User: A loop tyrosine stands out among the leucines, glycines and glutamates of this site on a gamma-glutamylcyclotransferase family protein from Limnohabitans sp. Rim8.

The target is: MNYYIFIYGTLLPGLGLHPHMLGGLWVADARCHAHLYDLGEYPGMTRSMPGDPSCVTGEVYTVDESHLHRLDELEGLVPGNDEASLYLRQRITLVNPGNLLSFEVWGYFYNGSLTGCPRIHSGDYKEYLSCKFSGLRE

The starting minibinder, 76 residues long, is: NELIEELKKLIKKAEEAVEEIKELIKEFHRAAAKGLSPKEQEKVKELAEEITEKFAELYKIIPQIKFIIEKIKKKQ

Here is the predicted structure of the unmutated complex.
């Protein structure tokens, strides 16, 4: 059984967790209705209110059930203990879903404190990283 | 009394495993921020393995807790 998963952070191509997407199949570039935050060295998205224009930029993959279980563990989902989980996997709302309209698409929502975490208003983590580090070196 | 003390030990062990998982996950994501070179990925792989091992430990503790709870219920 295959699942559609939206990734928007370090699992994206070229970033440090992308090797953990090996075995999955890329489906589409996508945007999710959500807010994005800089959590220090990795990002997290949070739910937004209906009608909020804010989007998070990412990609949709298909993964099988064992692969999804592995991603859940690496994203810190503690079974039966949402309070202890770093991220929670929940259904997302895609901007202009196209062919994905009839499918459940899942995403990882940050479940911790946002105190002191800058908002990434563009919703684009790769673009954010290029800007964040350009002023420090090269 | 004995069953209750064993239950308390198992619950504490489970709570400690959860706290270790939470810290390992944060370290894993921090290590991943370094990049994709083989050297940078060595730490990411080590942490992924530690995460797997700690989750496996937690999965073993939970059934033991359930078993003890059932034994306590049976004595009531």
């Amino acid at each position: 059984m295959n699942y559609y998963i939206f990734i928007y952070g370090t699992l994206l191509p070229g970033l440090g967790l992308h090797p953990h997407m090996l075995g999955g199949l890329w489906v589409a570039d996508a945007r999710c209705h959500a807010h994005l935050y800089d959590l220090g060295e990795y990002p997290g998205m949070t739910r937004s209110m209906p009608g909020d224009p804010s989007c998070v930029t990412g990609e949709v993959y298909t993964v099988d059930e064992s692969h999804l279980h592995r991603l859940d563990e690496l994203e810190g989902l503690v079974p039966g203990n949402d309070e202890a989980s770093l991220y929670l996997r929940q259904r997302i709302t895609l901007v202009n879903p196209g062919n994905l309209l009839s499918f459940e698409v899942w995403g990882y929502f940050y479940n911790g404190s946002l105190t002191g975490c800058p908002r990434i208003h563009s919703g684009d983590y790769k673009e954010y990283l290029s800007c964040k580090f350009s002023g420090l070196r090269e | 009394n004995e069953l209750i003390e064993e239950l308390k030990k198992l619950i504490k062990k489970a709570e400690e495993a959860v706290e270790e998982i939470k810290e390992l996950i944060k370290e894993f994501h921090r290590a991943a921020a370094k990049g994709l070179s083989p050297k940078e990925q060595e730490k990411v792989k080590e942490l992924a393995e530690e995460i797997t091992e700690k989750f496996a430990e937690l999965y073993k503790i939970i059934p033991q807790i359930k078993f003890i709870i059932e034994k306590i219920k049976k004595k009531q």

How do they meet?

Reply: Every structure and binding outcome here is a prediction, with nothing measured. The binder's first helix lays Ile25, Phe28, His29 and Ala32 across a target surface that includes Gly16, Leu17, Tyr42 and Leu74. Its second helix brings Phe55 and Tyr59 against target Glu73. Each design is compared with its parent, the best one so far.

User: What does Val18Ala do in the first helix, where valine only grazes target Val78 and Ala84?

Reply: The design is predicted to bind worse. Alanine settles against target Val78, but binder His29 loses its hydrogen bond to the backbone of target Leu74. The smaller side chain may let the helix shift.

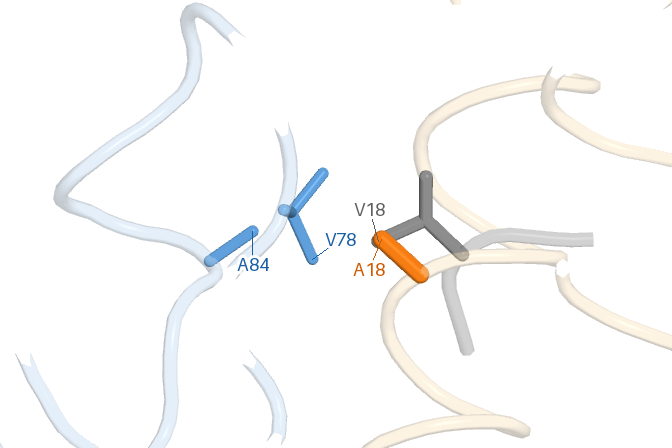
Val18Ala near target Val78 and Ala84, with the old side chain gray, the new one orange and target residues blue. The close-ups each come from a single predicted structure, whose polar contacts are dashed; some don't hold up in repeat predictions, and the text doesn't count them.

User: Binder Phe55 rests on target Glu73 and Leu77. What about Phe55Lys?

Reply: Predicted binding is far worse, and the binder has no reliable placement. Although lysine could pair with glutamate, it probably cannot replace the ring's broad nonpolar face.

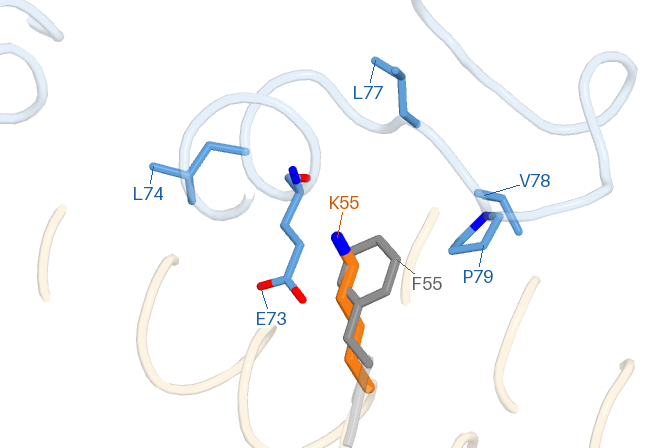
Phe55Lys, overlaid on the parent's pose, near target Glu73, Leu77 and Val78.

User: Next come Ile25Asn, His29Ile and Thr52Glu together. Ile25 touches target Leu74, Gly76 and Leu86. His29 meets target Tyr42 and hydrogen-bonds to Glu75 and the Leu74 backbone, while Thr52 bonds to target Arg70.

Reply: This design is predicted to bind far worse, with no dependable pose. Putting a polar group among leucines while removing hydrogen-bonding partners is plausibly costly, but no single change can be blamed.

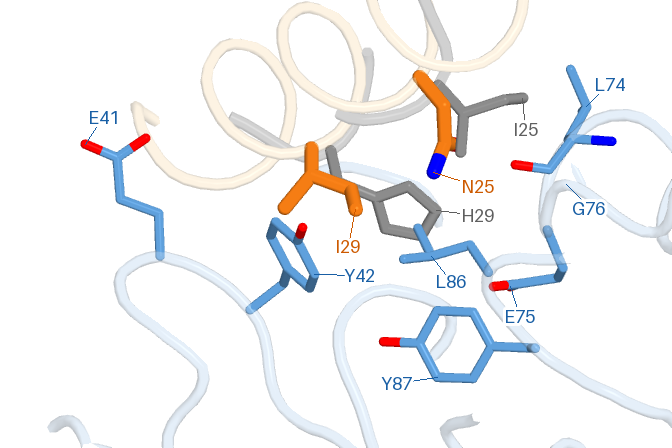
His29Ile and Ile25Asn, overlaid on the parent's pose, near target Tyr42, Leu74, Glu75 and Leu86.

User: And Ala32Val, where alanine sits against target Gly16 and Leu17?

Reply: It is predicted to bind far worse, and its position becomes uncertain. The helix probably passes too close to this target loop to admit a branched side chain.

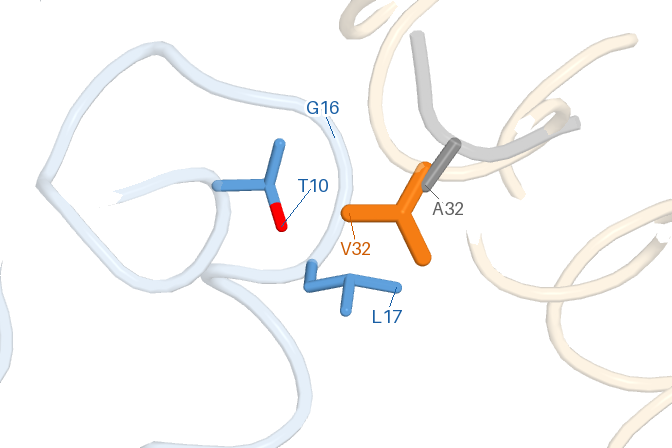
Ala32Val, overlaid on the parent's pose, near target Thr10, Gly16 and Leu17.

User: What about Lys22Tyr, Phe55Met and Leu58Trp? On the target, the lysine touches Ala84, the phenylalanine covers Glu73 and Leu77, and the leucine skims Val78.

Reply: Together they give far worse predicted binding and no convincing complex. Losing the ring at position 55 or adding bulk at the other two could be responsible.

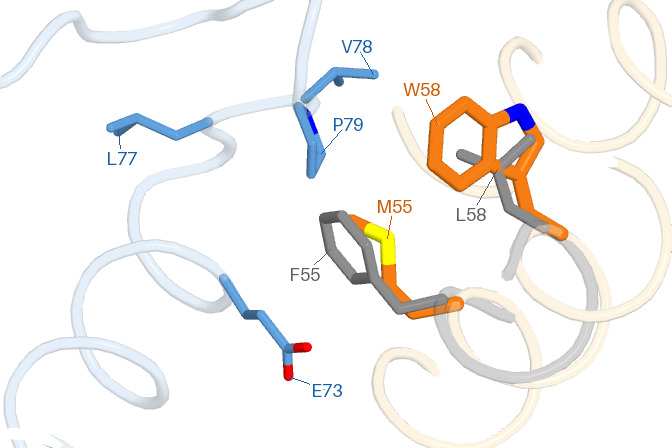
Phe55Met and Leu58Trp, overlaid on the parent's pose, near target Glu73, Leu77, Val78 and Pro79.

User: Thr52, in the binder's second helix, hydrogen-bonds to target Arg70. How does Thr52Ile fare?

Reply: It is predicted to bind worse. Isoleucine only brushes target Glu73 and cannot make that bond, which may explain the decline. Binder Leu36 also loses touch with target Gly16 and Pro19.

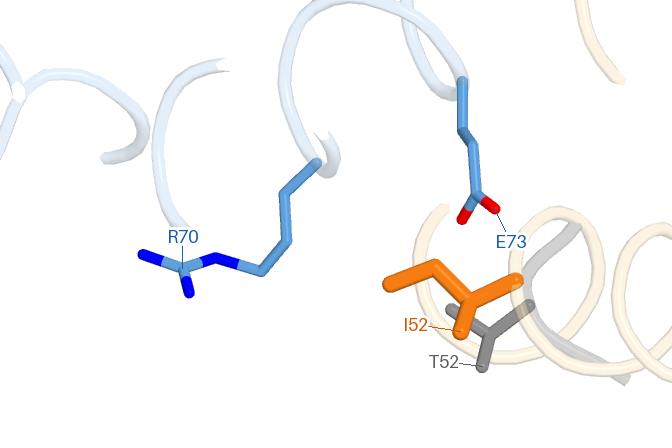
Thr52Ile beside target Arg70 and Glu73.

User: Binder Phe28 lies against target Leu17, His20 and Leu74. What happens with Phe28Ala?

Reply: The design is predicted to bind about as well as the parent, which stays. Alanine makes no steady contact, but binder Lys22 gains a hydrogen bond to the backbone of target Ala84, and binder Lys26 reaches target Tyr42. Such gains may offset the missing ring.

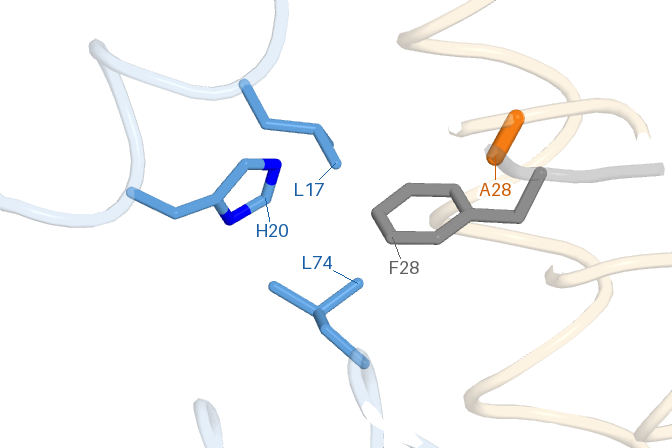
Phe28Ala beside target Leu17, His20 and Leu74.

User: Now take Lys22Glu, Arg30Glu and Leu36Phe. Lys22 touches target Ala84, Arg30 touches target Glu41, and Leu36, in the binder's loop, meets target Gly14, Leu15, Gly16 and Pro19.

Reply: Binding is predicted to be far worse. The binder adopts another pose, in which none of the new residues holds a contact. Added negative charge may suit this glutamate-rich site poorly, though the larger loop residue could also matter.

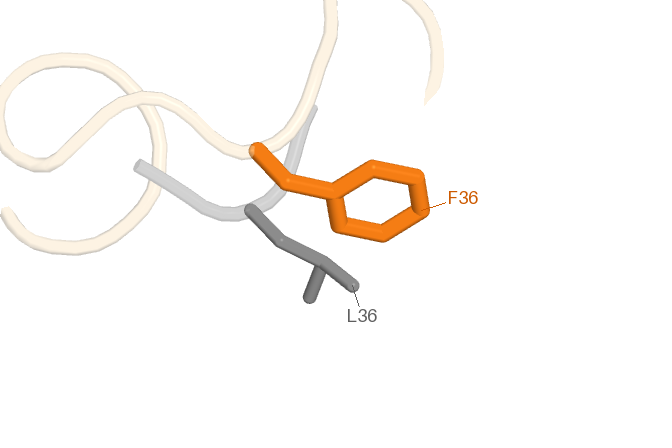
Leu36Phe, with the parent overlaid on the new pose and no target residue near enough to draw.

User: What does Ile25Val do, where isoleucine lies on target Leu74, Gly76 and Leu86?

Reply: This design is predicted to bind better and becomes the parent. Valine keeps those partners and adds target Glu75. Binder Lys26, His29 and Arg30 gain target Leu86, Leu17 and Tyr42 respectively, although Arg30 leaves target Glu41 and binder Ile51 eases off target Leu74. A smaller nonpolar side chain may let the helix seat more snugly.

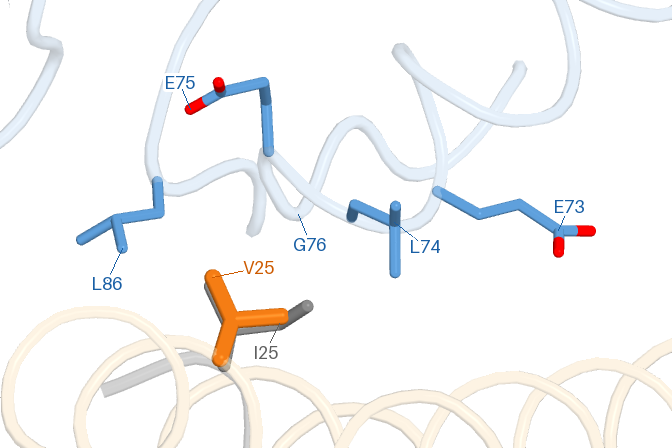
Ile25Val among target Leu74, Glu75, Gly76 and Leu86.

User: In this parent, Phe55 rests on target Glu73. What about Phe55Tyr?

Reply: It is predicted to bind worse. Tyrosine touches target Glu73 and Leu77 and hydrogen-bonds to their backbones, while binder Thr52 loses its bond to target Arg70. The new bonds may not repay the cost of taking the hydroxyl out of water.

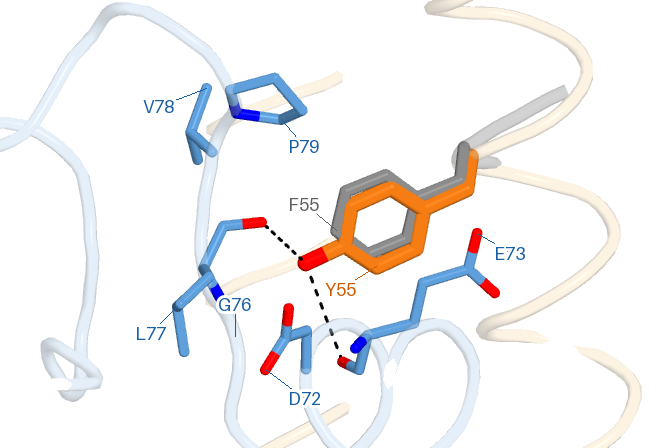
Phe55Tyr near target Glu73, Gly76, Leu77 and Val78.

User: And Phe55Trp, at that same contact with target Glu73?

Reply: Here predicted binding is far worse. Tryptophan bonds to the backbone of target Glu73 and spreads over Leu77, Val78 and Pro79, while binder Val25 loses target Gly76. Contacts mostly increase, so they do not explain the result.

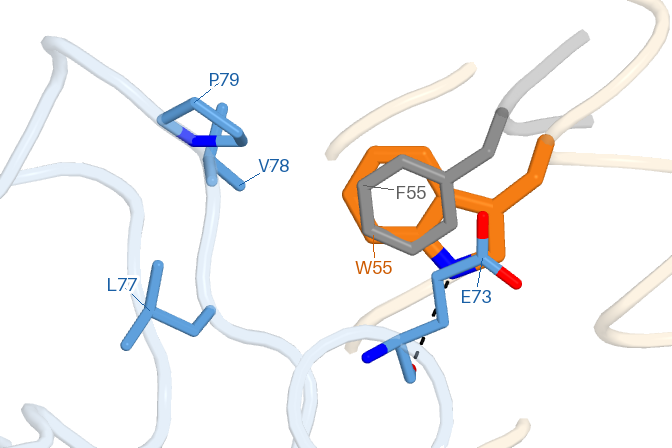
Phe55Trp near target Glu73, Leu77, Val78 and Pro79.

User: How about Lys26Met, Ala32Asp and Val44Ala? Lys26 touches target Leu86, Ala32 meets target Gly16 and Leu17, and Val44, in the second helix, grazes those two and target His20.

Reply: The design is predicted to bind far worse. It sits differently, with no steady contact from any changed residue. Aspartate in the tight space at position 32 is a plausible cause, given Ala32Val, but its effect is not isolated.

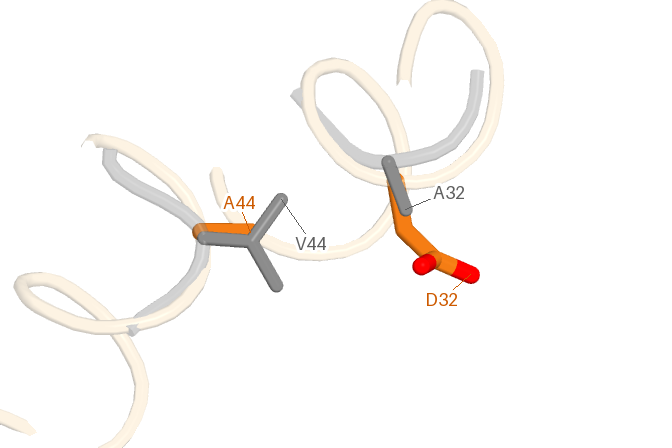
Ala32Asp and Val44Ala, with the parent overlaid on the new pose and no target residue near enough to draw.

User: What if Phe55Val replaces the ring lying on target Glu73?

Reply: Far worse binding is predicted, without a trustworthy pose. Valine is nonpolar but probably too short to cover the same surface.

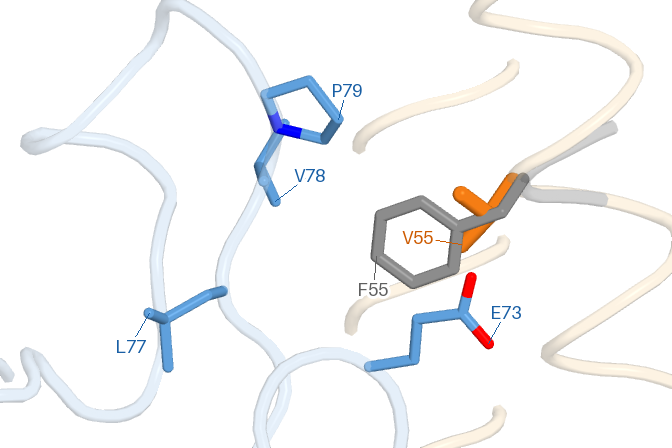
Phe55Val with target Glu73, Leu77, Val78 and Pro79.

User: Consider Ile51Leu, Leu58Glu and Tyr59Leu in the second helix. Ile51 skims target Glu73 and Leu74, Leu58 skims target Val78, and Tyr59 hydrogen-bonds to target Glu73.

Reply: This combination is predicted to bind far worse and cannot be placed reliably. Losing the tyrosine's bond and adding a charge near a nonpolar patch may both contribute.

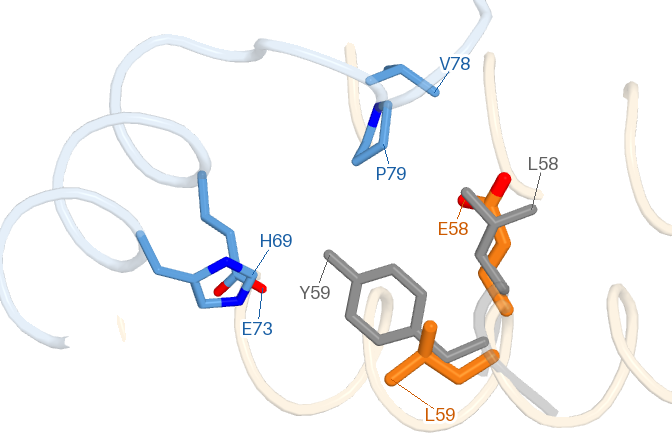
Tyr59Leu and Leu58Glu, overlaid on the parent's pose, near target His69, Glu73, Val78 and Pro79.

User: Gln41, early in the binder's second helix, hydrogen-bonds to the backbone of target Gly16. What does Gln41Met do?

Reply: It is predicted to bind far worse. Methionine loses that bond and just reaches target Pro19, while binder His29 gains a bond to target Thr10. A long nonpolar side chain may be ill suited here, and the lost bond need not be the cause.

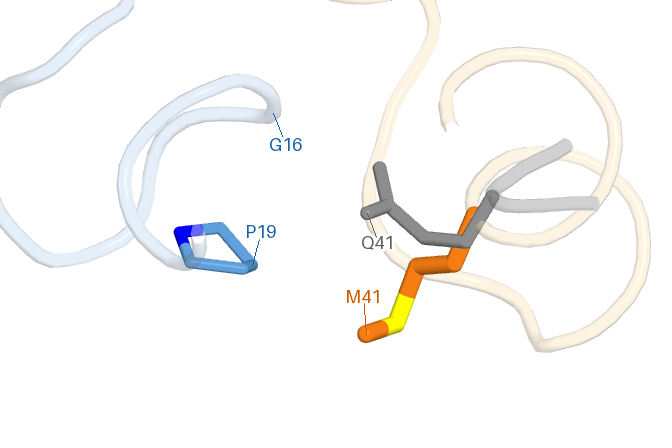
Gln41Met near target Gly16 and Pro19.

User: Next are Val18Met, Phe28Gln and Gln41Thr. Val18 now touches target Val78, Phe28 covers target Leu17, His20 and Leu74, and Gln41 has its bond to target Gly16.

Reply: The design is predicted to bind better, and all three changes join Ile25Val in the parent. Met18 spans target Val78 and Ala84, while Gln28 keeps target Leu17 and hydrogen-bonds to the Leu74 backbone. Thr41 has no steady contact, so the old bond is dispensable in this setting. Longer reach and the new bond may help, but the credit cannot be divided.

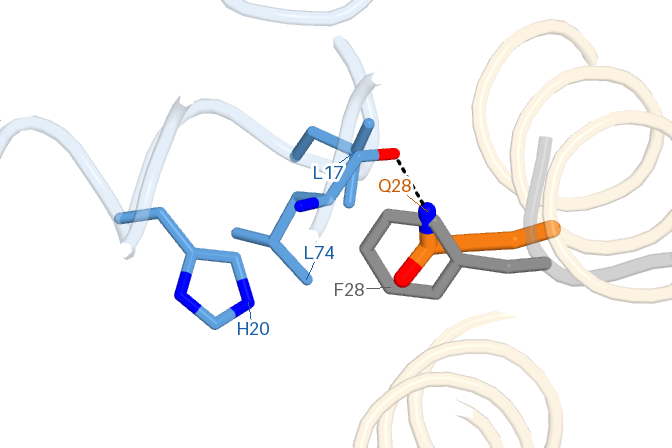
Phe28Gln beside target Leu17, His20 and Leu74.

User: What about Lys26Arg, Phe55Ile and Leu58Arg? Here Lys26 touches target Tyr42 and Leu86, Phe55 covers target Glu73, Gly76, Leu77 and Val78, and Leu58 brushes target Val78.

Reply: The prediction is for far worse binding, with no clear placement. That fits the other losses of phenylalanine at position 55, although the arginines could contribute.

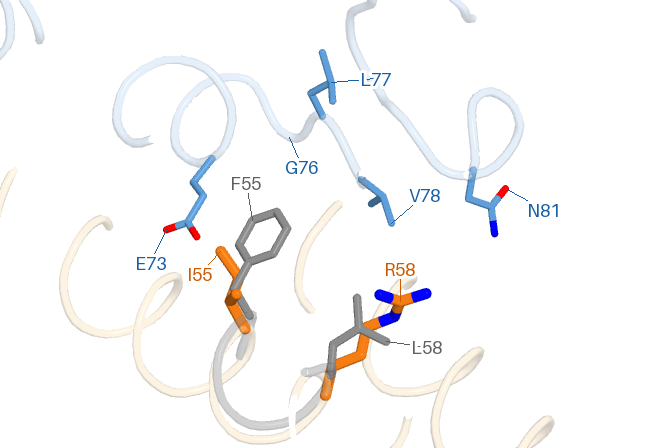
Phe55Ile and Leu58Arg, overlaid on the parent's pose, near target Glu73, Gly76, Leu77 and Val78.

User: Ala48, in the binder's second helix, lightly touches target His20 and Leu74. How does Ala48Val fare?

Reply: It is predicted to bind better, and the change is kept. Valine sits firmly against both residues, probably filling space that alanine leaves open.

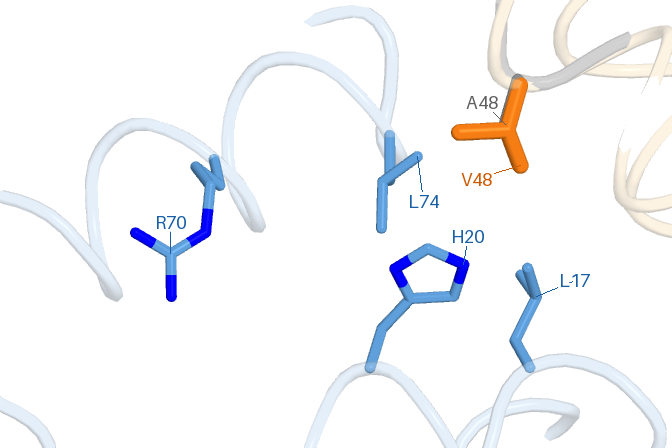
Ala48Val among target Leu17, His20, Arg70 and Leu74.

User: Which design comes out best overall?

Reply: The one carrying Val18Met, Ile25Val, Phe28Gln, Gln41Thr and Ala48Val. It is predicted to bind far better than the start, with a confidently modelled interface.

Its sequence is: NELIEELKKLIKKAEEAMEEIKELVKEQHRAAAKGLSPKETEKVKELVEEITEKFAELYKIIPQIKFIIEKIKKKQ

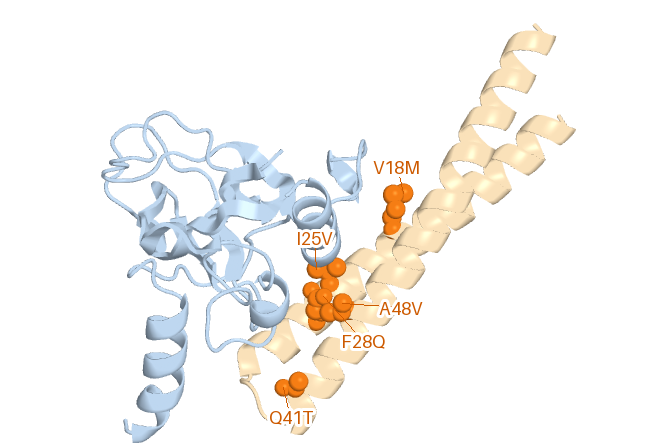
The final complex, with the target pale blue, the binder pale orange and side chains that differ from the start as orange spheres.

User: What does this target want from a binder?

Reply: The predictions favor nonpolar side chains of closely matched size. Valine suits binder position 25, against target Leu74 and Leu86, and position 48, against target His20 and Leu74. Alanine suits position 32, beside target Gly16. At position 55, over target Glu73 and the neighbouring loop, phenylalanine outperforms every replacement tried.

The favored design surrounds these with hydrogen bonds: binder His29 to target Thr10 and Glu75, binder Gln28 to the backbone of target Leu74, and binder Tyr59 to target His69 and Glu73. Binder Met18 covers target Val78 and Ala84. Support for these four residues comes from their contacts and from combined changes, so it is less certain.

The predictions disfavor extra bulk at position 32, alanine at 18, methionine at 41 and isoleucine at 52. Designs that add acidic residues also fare poorly, though always alongside other changes. Fit appears to matter more than contact alone, since a larger ring at position 55 touches more of the target yet is predicted to bind worse.